Client: The target is a HIT domain-containing protein: MECVFCKIAAGEIPCHKVFEDDGFLAFLDITPRNPGHVLVIPKKHYRWVWDVPDIGAYFTAVGKIANALRRAMGTEWVVSAVFGEEVVHAHVWLVPRFSGDGHGGSLDPGNVKKISADEMKEIAEKIRERL

The starting nanobody is: EVQLVESGGGLVQAGGSLRLFCAASGFTFSKYNMAWLRQAPGKRREWVALIATTDLALYADSVKDRFTISRDNAKNTVSLQMNSLKPEDTAIYFCARINKQLLDLWGQGTQVTVSS

A model of the two together, with the target as the first chain:
């Protein structure tokens, strides 16, 4: 089986990229739970977030992206989550939250929003501009 | 019985158009993101287009603005409209299922040949 996140990190699959450095890549989730839902991944394949050797650098990148999201999306409330049971490449979710967004007090992973291709492109540009 | 079957390939002149179809069976089609990939003679398989369960689509730069991926959840099909075809588009085109960010199901492929 081929890991889609590895292919995205290698540039073989397109994405709405919002951040990249030597170790990490961030891009918009194409089944977003809200506008600006970002995935932050190591470019190398690690099974779990906790396997990433320089975990401090990883979460420094996560923090930088989260603050760019707050500015770009006009909300201070950004939920972070580390899942991993089903997707076998380490990833951190960053999901901007809005009043009345349907997620309740935490995050509903089943609550997927329809966001147009043009809006996805605009969101990615806004986030990149606020890094 | 879980399978993907591609169709619609053939020979077409450069500048022409072709529409590929992928019929899915044996699984809940509407729950999966889907992709088209292609493999040209002597080259690695490459991504062409991807479509989310929400109909959001992504394209390789080489086909952007010429190809359109779409899905019909009622018919369990994914299609790829290919316009302004170039000889470089000649390849076997494969439909694939994305399950939890893995390509875990593939079709047999359909040949597209674009002549000068």
């Amino acid at each position: 089986m081929e890991c889609v996140f590895c292919k995205i990190a290698a540039g073989e699959i397109p994405c709405h990229k919002v951040f990249e450095d030597d170790g990490f890549l961030a891009f918009l989730d194409i089944t977003p739970r809200n506008p600006g839902h970002v995935l932050v991944i190591p470019k190398k394949h690690y099974r779990w977030v906790w396997d990433v050797p320089d975990i401090g650098a990883y979460f420094t990148a996560v923090g930088k992206i989260a603050n760019a999201l707050r500015r770009a999306m006009g909300t201070e409330w950004v939920v972070s989550a580390v899942f991993g049971e089903e997707v076998v490449h380490a990833h951190v979710w960053l999901v901007p939250r809005f009043s009345g967004d349907g997620h309740g007090g935490s995050l509903d992973p089943g609550n997927v929003k329809k966001i147009s291709a043009d809006e996805m492109k605009e969101i990615a540009e806004k986030i990149r501009e606020r890094l | 019985e879980v399978q993907l079957v591609e169709s619609g390939g053939g020979l077409v002149q450069a500048g022409g158009s072709l529409r590929l179809f992928c019929a899915a069976s044996g699984f809940t089609f509407s729950k999966y993101n889907m992709a088209w990939l292609r493999q040209a003679p002597g080259k690695r398989r490459e991504w062409v287009a991807l479509i989310a369960t929400t109909d959001l689509a992504l394209y390789a730069d080489s086909v952007k603005d010429r190809f359109t991926i779409s899905r019909d959840n009622a018919k369990n099909t994914v299609s790829l409209q290919m316009n302004s075809l170039k000889p470089e588009d000649t390849a076997i085109y494969f439909c694939a299922r994305i399950n939890k960010q893995l390509l875990d199901l593939w079709g047999q492929g359909t040949q597209v040949t674009v002549s000068s």

Consultant: All structures and binding effects here are computed rather than measured, so they may be mistaken.

Client: The binder's CDR3 residue Leu102 rests against target Met1, Cys3 and Val88. Does p.Leu102Ser leave binding intact?

Consultant: Yes, predicted binding is essentially untouched, and the starting design remains the reference. Serine keeps only the Met1 contact, which suggests that leucine's other contacts add little.

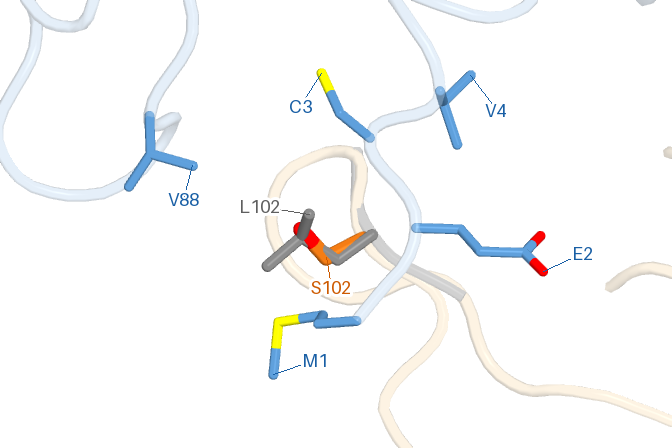
The p.Leu102Ser site, with the old side chain gray, the new one orange, and target residues including Met1, Cys3 and Val88 blue. These views use one predicted model apiece and draw its polar contacts as dashes; the discussion ignores those that don't recur across predictions.

Client: In CDR2, Leu56 nestles against target Ile30, Ala117 and Met120. Assume p.Leu56Gly is introduced. Is binding predicted to drop?

Consultant: Yes, sharply. The mutant has no reliably modelled position on the target. Glycine probably leaves that hydrophobic patch uncovered, and it may also loosen the loop.

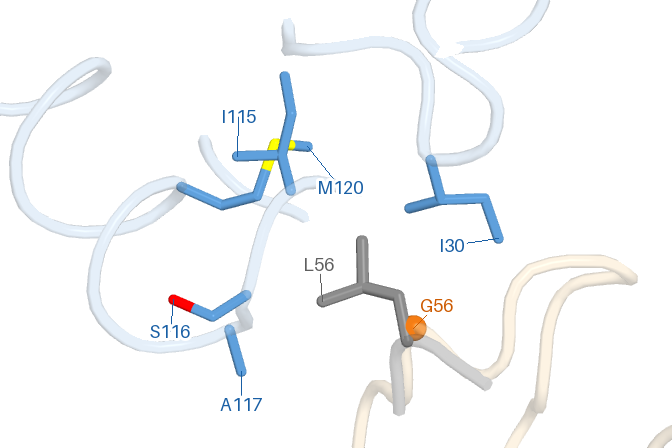
The p.Leu56Gly site with target Ile30, Ala117 and Met120.

Client: Gln101 in CDR3 makes a backbone-to-backbone hydrogen bond with target Val4 and touches Phe5 and Val87. Would p.Gln101Trp bind more weakly than the reference, or more strongly?

Consultant: Probably neither; they are predicted to be roughly equal. Tryptophan keeps those interactions and adds packing against target Val4 and Ile30, while binder Arg44 gains a salt bridge to target Glu12. The added contacts bring no evident benefit, so glutamine stays.

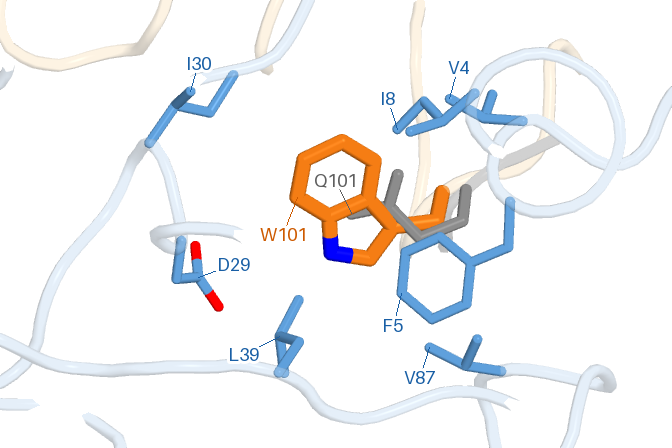
The p.Gln101Trp site with target Val4, Phe5, Ile30 and Val87.

Client: What is the expected outcome of p.Gln101Leu, replacing that same glutamine beside target Val4, Phe5 and Val87?

Consultant: Diminished binding is expected. Leucine retains the backbone bond and lies against all three residues, so the contacts do not explain the decline.

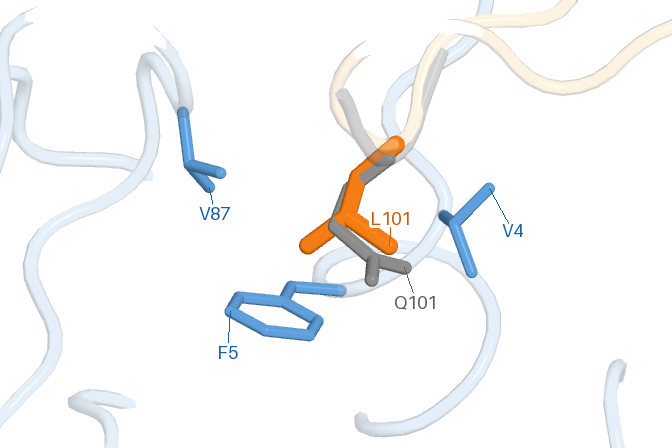
The p.Gln101Leu site with target Val4, Phe5 and Val87.

Client: Ala52 in CDR2 sits against target Ile30. I would like to know how p.Ala52Ile compares with the reference in affinity.

Consultant: It is predicted to fall far short, and no dependable bound arrangement emerges. Alanine's methyl group likely fills a tight space where branched isoleucine cannot fit, however well its chemistry matches.

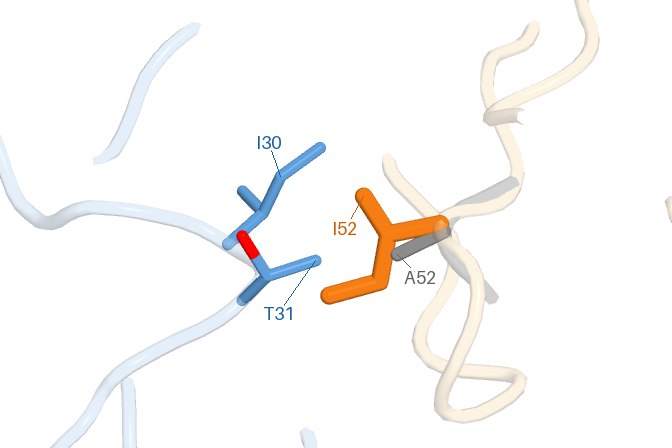
The p.Ala52Ile mutant laid onto the reference's pose, with target Ile30 and Thr31.

Client: Binder Leu56 covers target Ile30, Ala117 and Met120, and Asp104 in CDR3 touches target Met1. Do p.Leu56Gln and p.Asp104Ile together undermine what the reference does well?

Consultant: Yes, they undermine predicted binding, and the binder's placement becomes uncertain. Polar glutamine on a hydrophobic patch is a plausible cause, but the two mutations' effects cannot be separated.

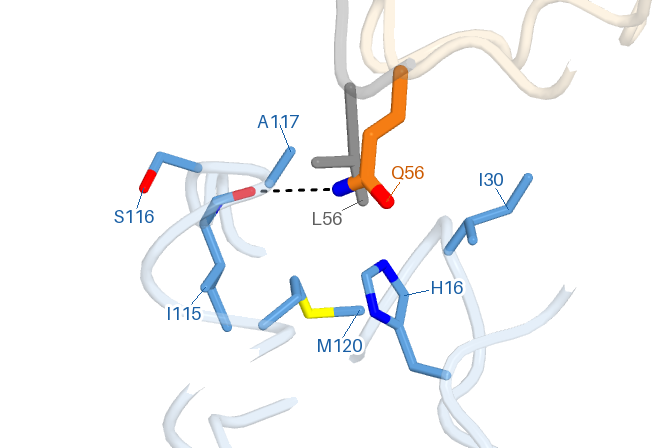
The p.Leu56Gln site with target His16, Ile30, Ala117 and Met120.

Client: Does p.Leu56Thr alone, replacing the leucine on that same patch, leave binding intact?

Consultant: No, it is predicted to impair binding, again without a trustworthy model of the complex. Threonine is shorter and partly polar, so it probably cannot span target Ile30 and the helix carrying Ala117 and Met120 as leucine does.

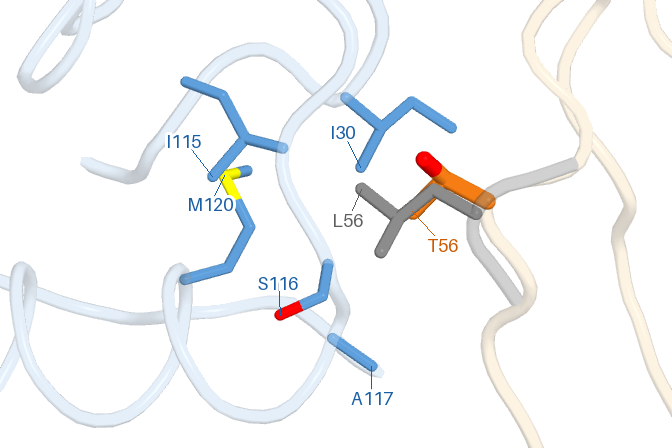
The p.Leu56Thr site with target Ile30, Ala117 and Met120.

Client: Assume p.Gln101Tyr replaces the binder glutamine next to target Val4, Phe5 and Val87. Is binding predicted to drop?

Consultant: No, it is predicted to stay level, and the reference stands. Tyrosine keeps the backbone bond, contacts target Val4, Phe5, Leu39 and Val87, and hydrogen-bonds to Asp29. Glutamine, tryptophan and tyrosine all have a polar group that leucine lacks, which might be why they fare better here.

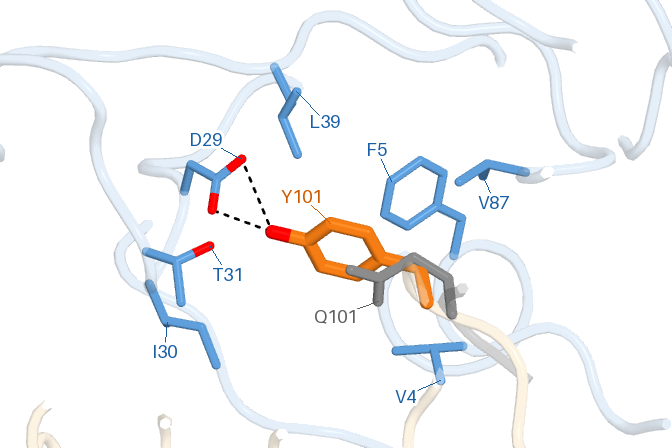
The p.Gln101Tyr site with target Val4, Phe5, Asp29, Leu39 and Val87.

Client: Asn99 in CDR3 has no consistent contact with the target. Would p.Asn99Thr bind more weakly or more strongly?

Consultant: About equally, by prediction, so it is not adopted. Threonine makes no lasting contact either, which probably accounts for the tie. Binder Arg44 comes near the similarly positive target Lys7, without an apparent net cost.

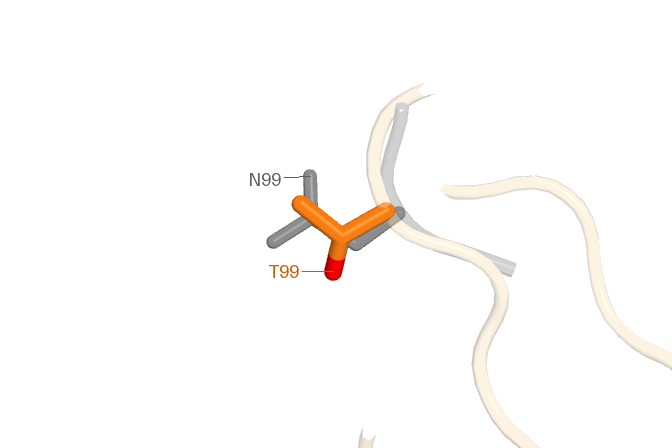
The p.Asn99Thr site, with no target residue near enough to draw.

Client: Tyr59 in CDR2 only grazes target Pro14. What is the expected outcome of p.Tyr59Val?

Consultant: Improved binding is expected, and this mutant becomes the reference. Valine also just brushes Pro14, so direct contact offers no explanation. An indirect effect on how the neighbouring binder residues sit is possible.

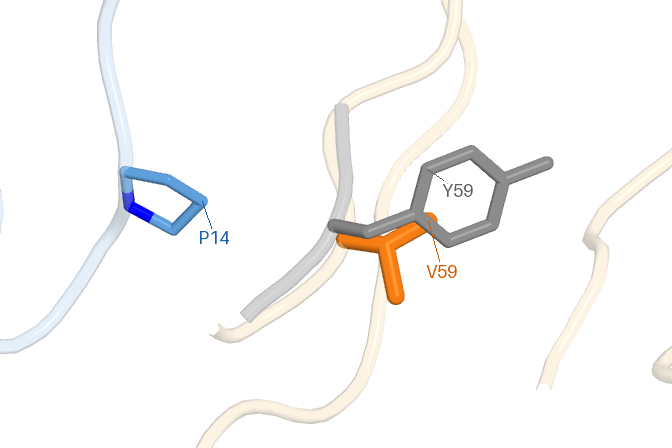
The p.Tyr59Val site with target Pro14.

Client: In this reference's CDR2, Leu50 meets target Ile30, and Leu58 meets target Pro14, His16 and Ile30. How does a mutant with p.Leu50Phe and p.Leu58Asn compare in affinity?

Consultant: Its predicted affinity is far lower, and it has no convincing docked position. Phenylalanine may crowd Ile30, while asparagine may give up hydrophobic packing. Either or both could be responsible.

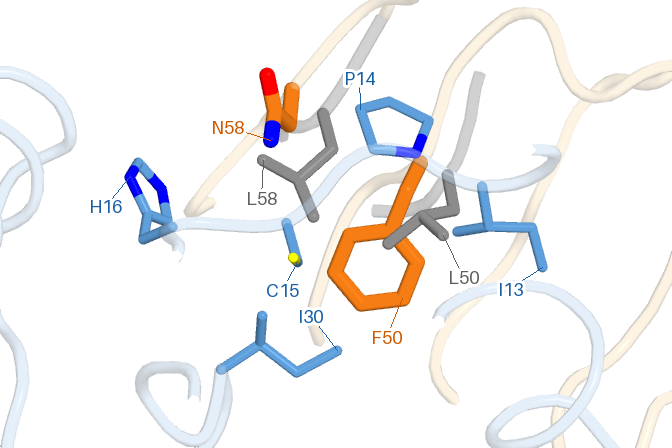
The p.Leu58Asn and p.Leu50Phe sites with target Pro14, His16 and Ile30.

Client: Thr54 in CDR2 hydrogen-bonds to the backbone of target Ile30. Does p.Thr54Val undermine the reference's hold on the target?

Consultant: Yes, the prediction is that it does. Valine only skims target Ile30, Val112 and Lys113. It has nearly threonine's shape, with a methyl in place of the hydroxyl, so the missing hydrogen bond is the likely cause.

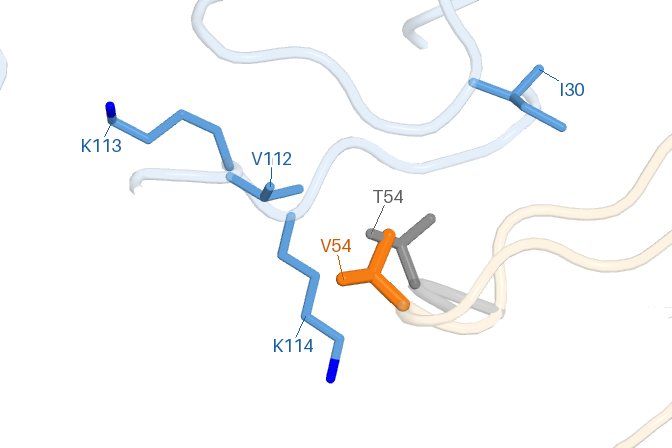
The p.Thr54Val site with target Ile30, Val112, Lys113 and Lys114.

Client: Thr53 in CDR2 scarcely reaches target Thr31, and binder Leu102 now rests on target Met1 and Cys3. Do p.Thr53Pro and p.Leu102Asn together leave binding intact?

Consultant: Yes, computed binding hardly moves, and neither is carried forward. Proline remains marginal to Thr31. Asparagine touches target Met1 and Glu2 and hydrogen-bonds to the Cys3 backbone, while binder Thr54 loses its bond to target Ile30. The gain and loss may cancel.

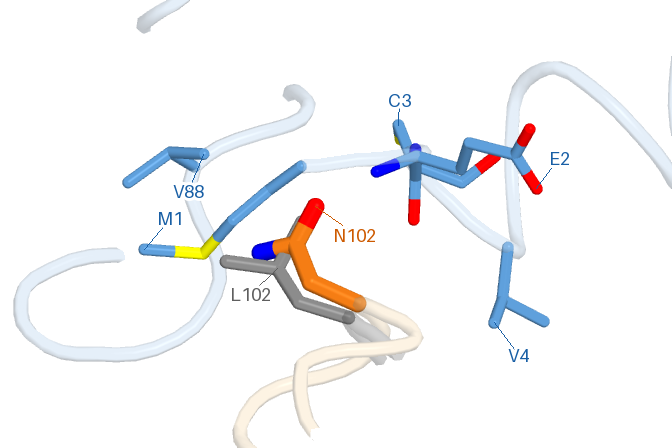
The p.Leu102Asn site with target Met1, Glu2 and Cys3.

Client: Assume p.Leu102Met replaces that leucine on target Met1 and Cys3. Is binding predicted to drop?

Consultant: No, it is predicted to rise, making this the new reference. Methionine lies along target Met1, Glu2 and Cys3. Elsewhere, binder Thr54 gains contact with target Thr31, and binder Ile98 with target Val4. A flexible, unbranched side chain may follow the target's N-terminal loop more easily and let the rest of the binder settle.

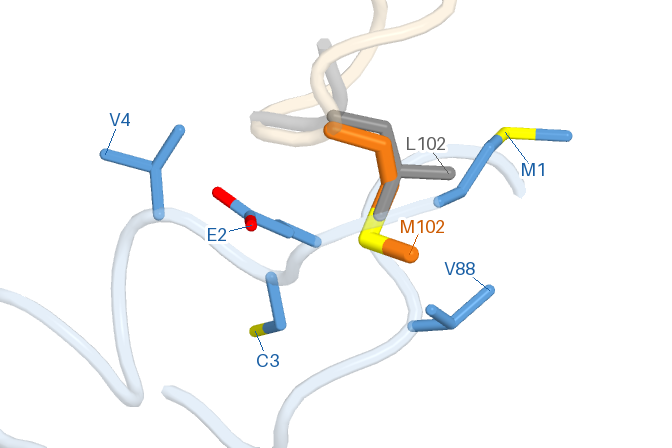
The p.Leu102Met site with target Met1, Glu2 and Cys3.

Client: Leu103 in CDR3 leans on target Glu2, and their backbones share a hydrogen bond. Would p.Leu103Tyr bind more weakly or more strongly?

Consultant: Much more weakly, according to the prediction. Tyrosine touches target Glu2 and Val4, but the backbone bond is gone. Framework Trp47 trades target Val4 for Pro14, and binder Thr54 and Leu58 lose their packing against target Thr31 and Pro14, respectively. The large ring seems to push the interface out of alignment.

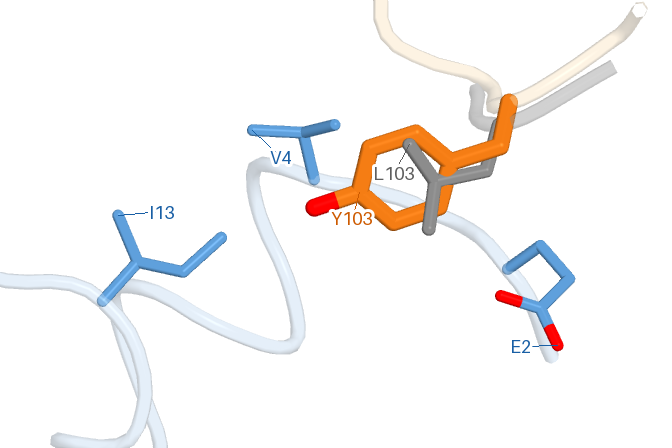
The p.Leu103Tyr site with target Glu2, Val4 and Ile13.

Client: Binder Met102 lines target Met1, Glu2 and Cys3. What is the expected outcome of p.Met102His?

Consultant: Binding is expected to weaken. Histidine keeps those partners and adds target Val88, and binder Trp47 hydrogen-bonds to target Glu2. However, binder Thr54, Ile98 and Leu103 lose their packing against target Thr31, Val4 and Glu2, respectively. The rigid ring may fit locally at the expense of the wider interface.

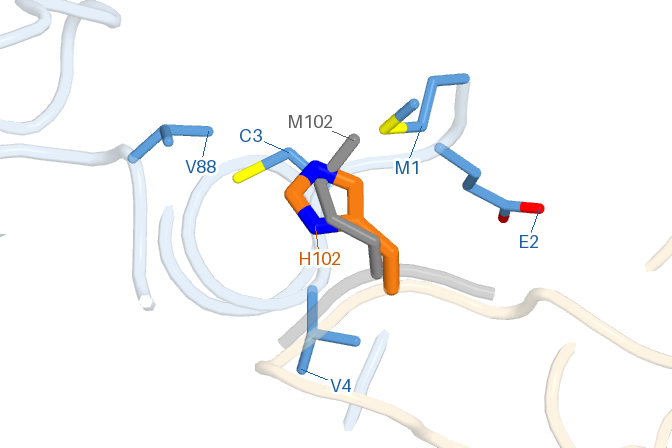
The p.Met102His site with target Met1, Glu2, Cys3 and Val88.

Client: Asn33 in CDR1 lightly brushes target Ile30 and Thr31, and binder Thr53 just reaches Thr31. How does a mutant with p.Asn33Thr and p.Thr53Ile compare with the reference in affinity?

Consultant: It is predicted to outperform the reference, and both mutations are kept. Binder Thr33 has no persistent target contact, while Ile53 settles against target Thr31. The larger hydrophobic side chain may supply the gain, but neither mutation appears alone, so the credit belongs to the pair.

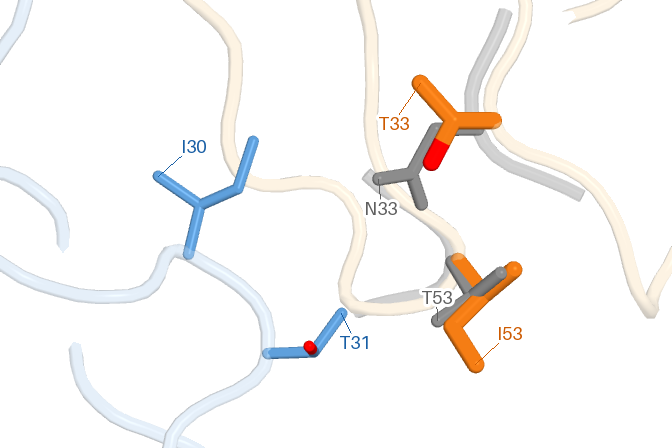
The p.Thr53Ile and p.Asn33Thr sites with target Ile30 and Thr31.

Client: Which design is best overall?

Consultant: The one combining p.Asn33Thr, p.Thr53Ile, p.Tyr59Val and p.Leu102Met. It is predicted to bind far better than the start, with moderate confidence in its modelled interface. Its sequence is: EVQLVESGGGLVQAGGSLRLFCAASGFTFSKYTMAWLRQAPGKRREWVALIAITDLALVADSVKDRFTISRDNAKNTVSLQMNSLKPEDTAIYFCARINKQMLDLWGQGTQVTVSS

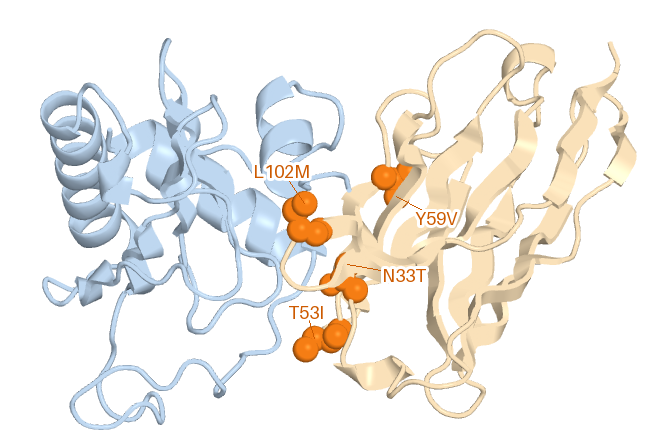
The whole final complex, with the target pale blue, the binder pale orange, and side chains that differ from the start as orange spheres.

Client: What does this target want from a binder?

Consultant: The predictions favor two main areas of contact. In the first, CDR2 surrounds target Ile30 and Thr31. They favor small alanine at binder position 52, a hydrogen-bonding threonine at 54, and leucine at 56 to reach target Ala117 and Met120. Keeping leucines at 50 and 58, and combining Ile53 with Thr33, are also favored, though only on evidence from paired mutations. Valine is preferred to tyrosine at 59 for reasons that remain unclear.

In the second, CDR3 runs along the target's N-terminus, with backbone hydrogen bonds from binder positions 101 and 103 to target Val4 and Glu2. Position 101 accepts glutamine, tryptophan or tyrosine, methionine does best of the residues tried at 102, and leucine suits 103.

The predictions argue against bulk at 52, losing the hydroxyl at 54, short or polar residues at 56, leucine at 101, histidine in place of Met102, and tyrosine at 103. They favor preserving the fit in both areas over simply adding contacts at one position.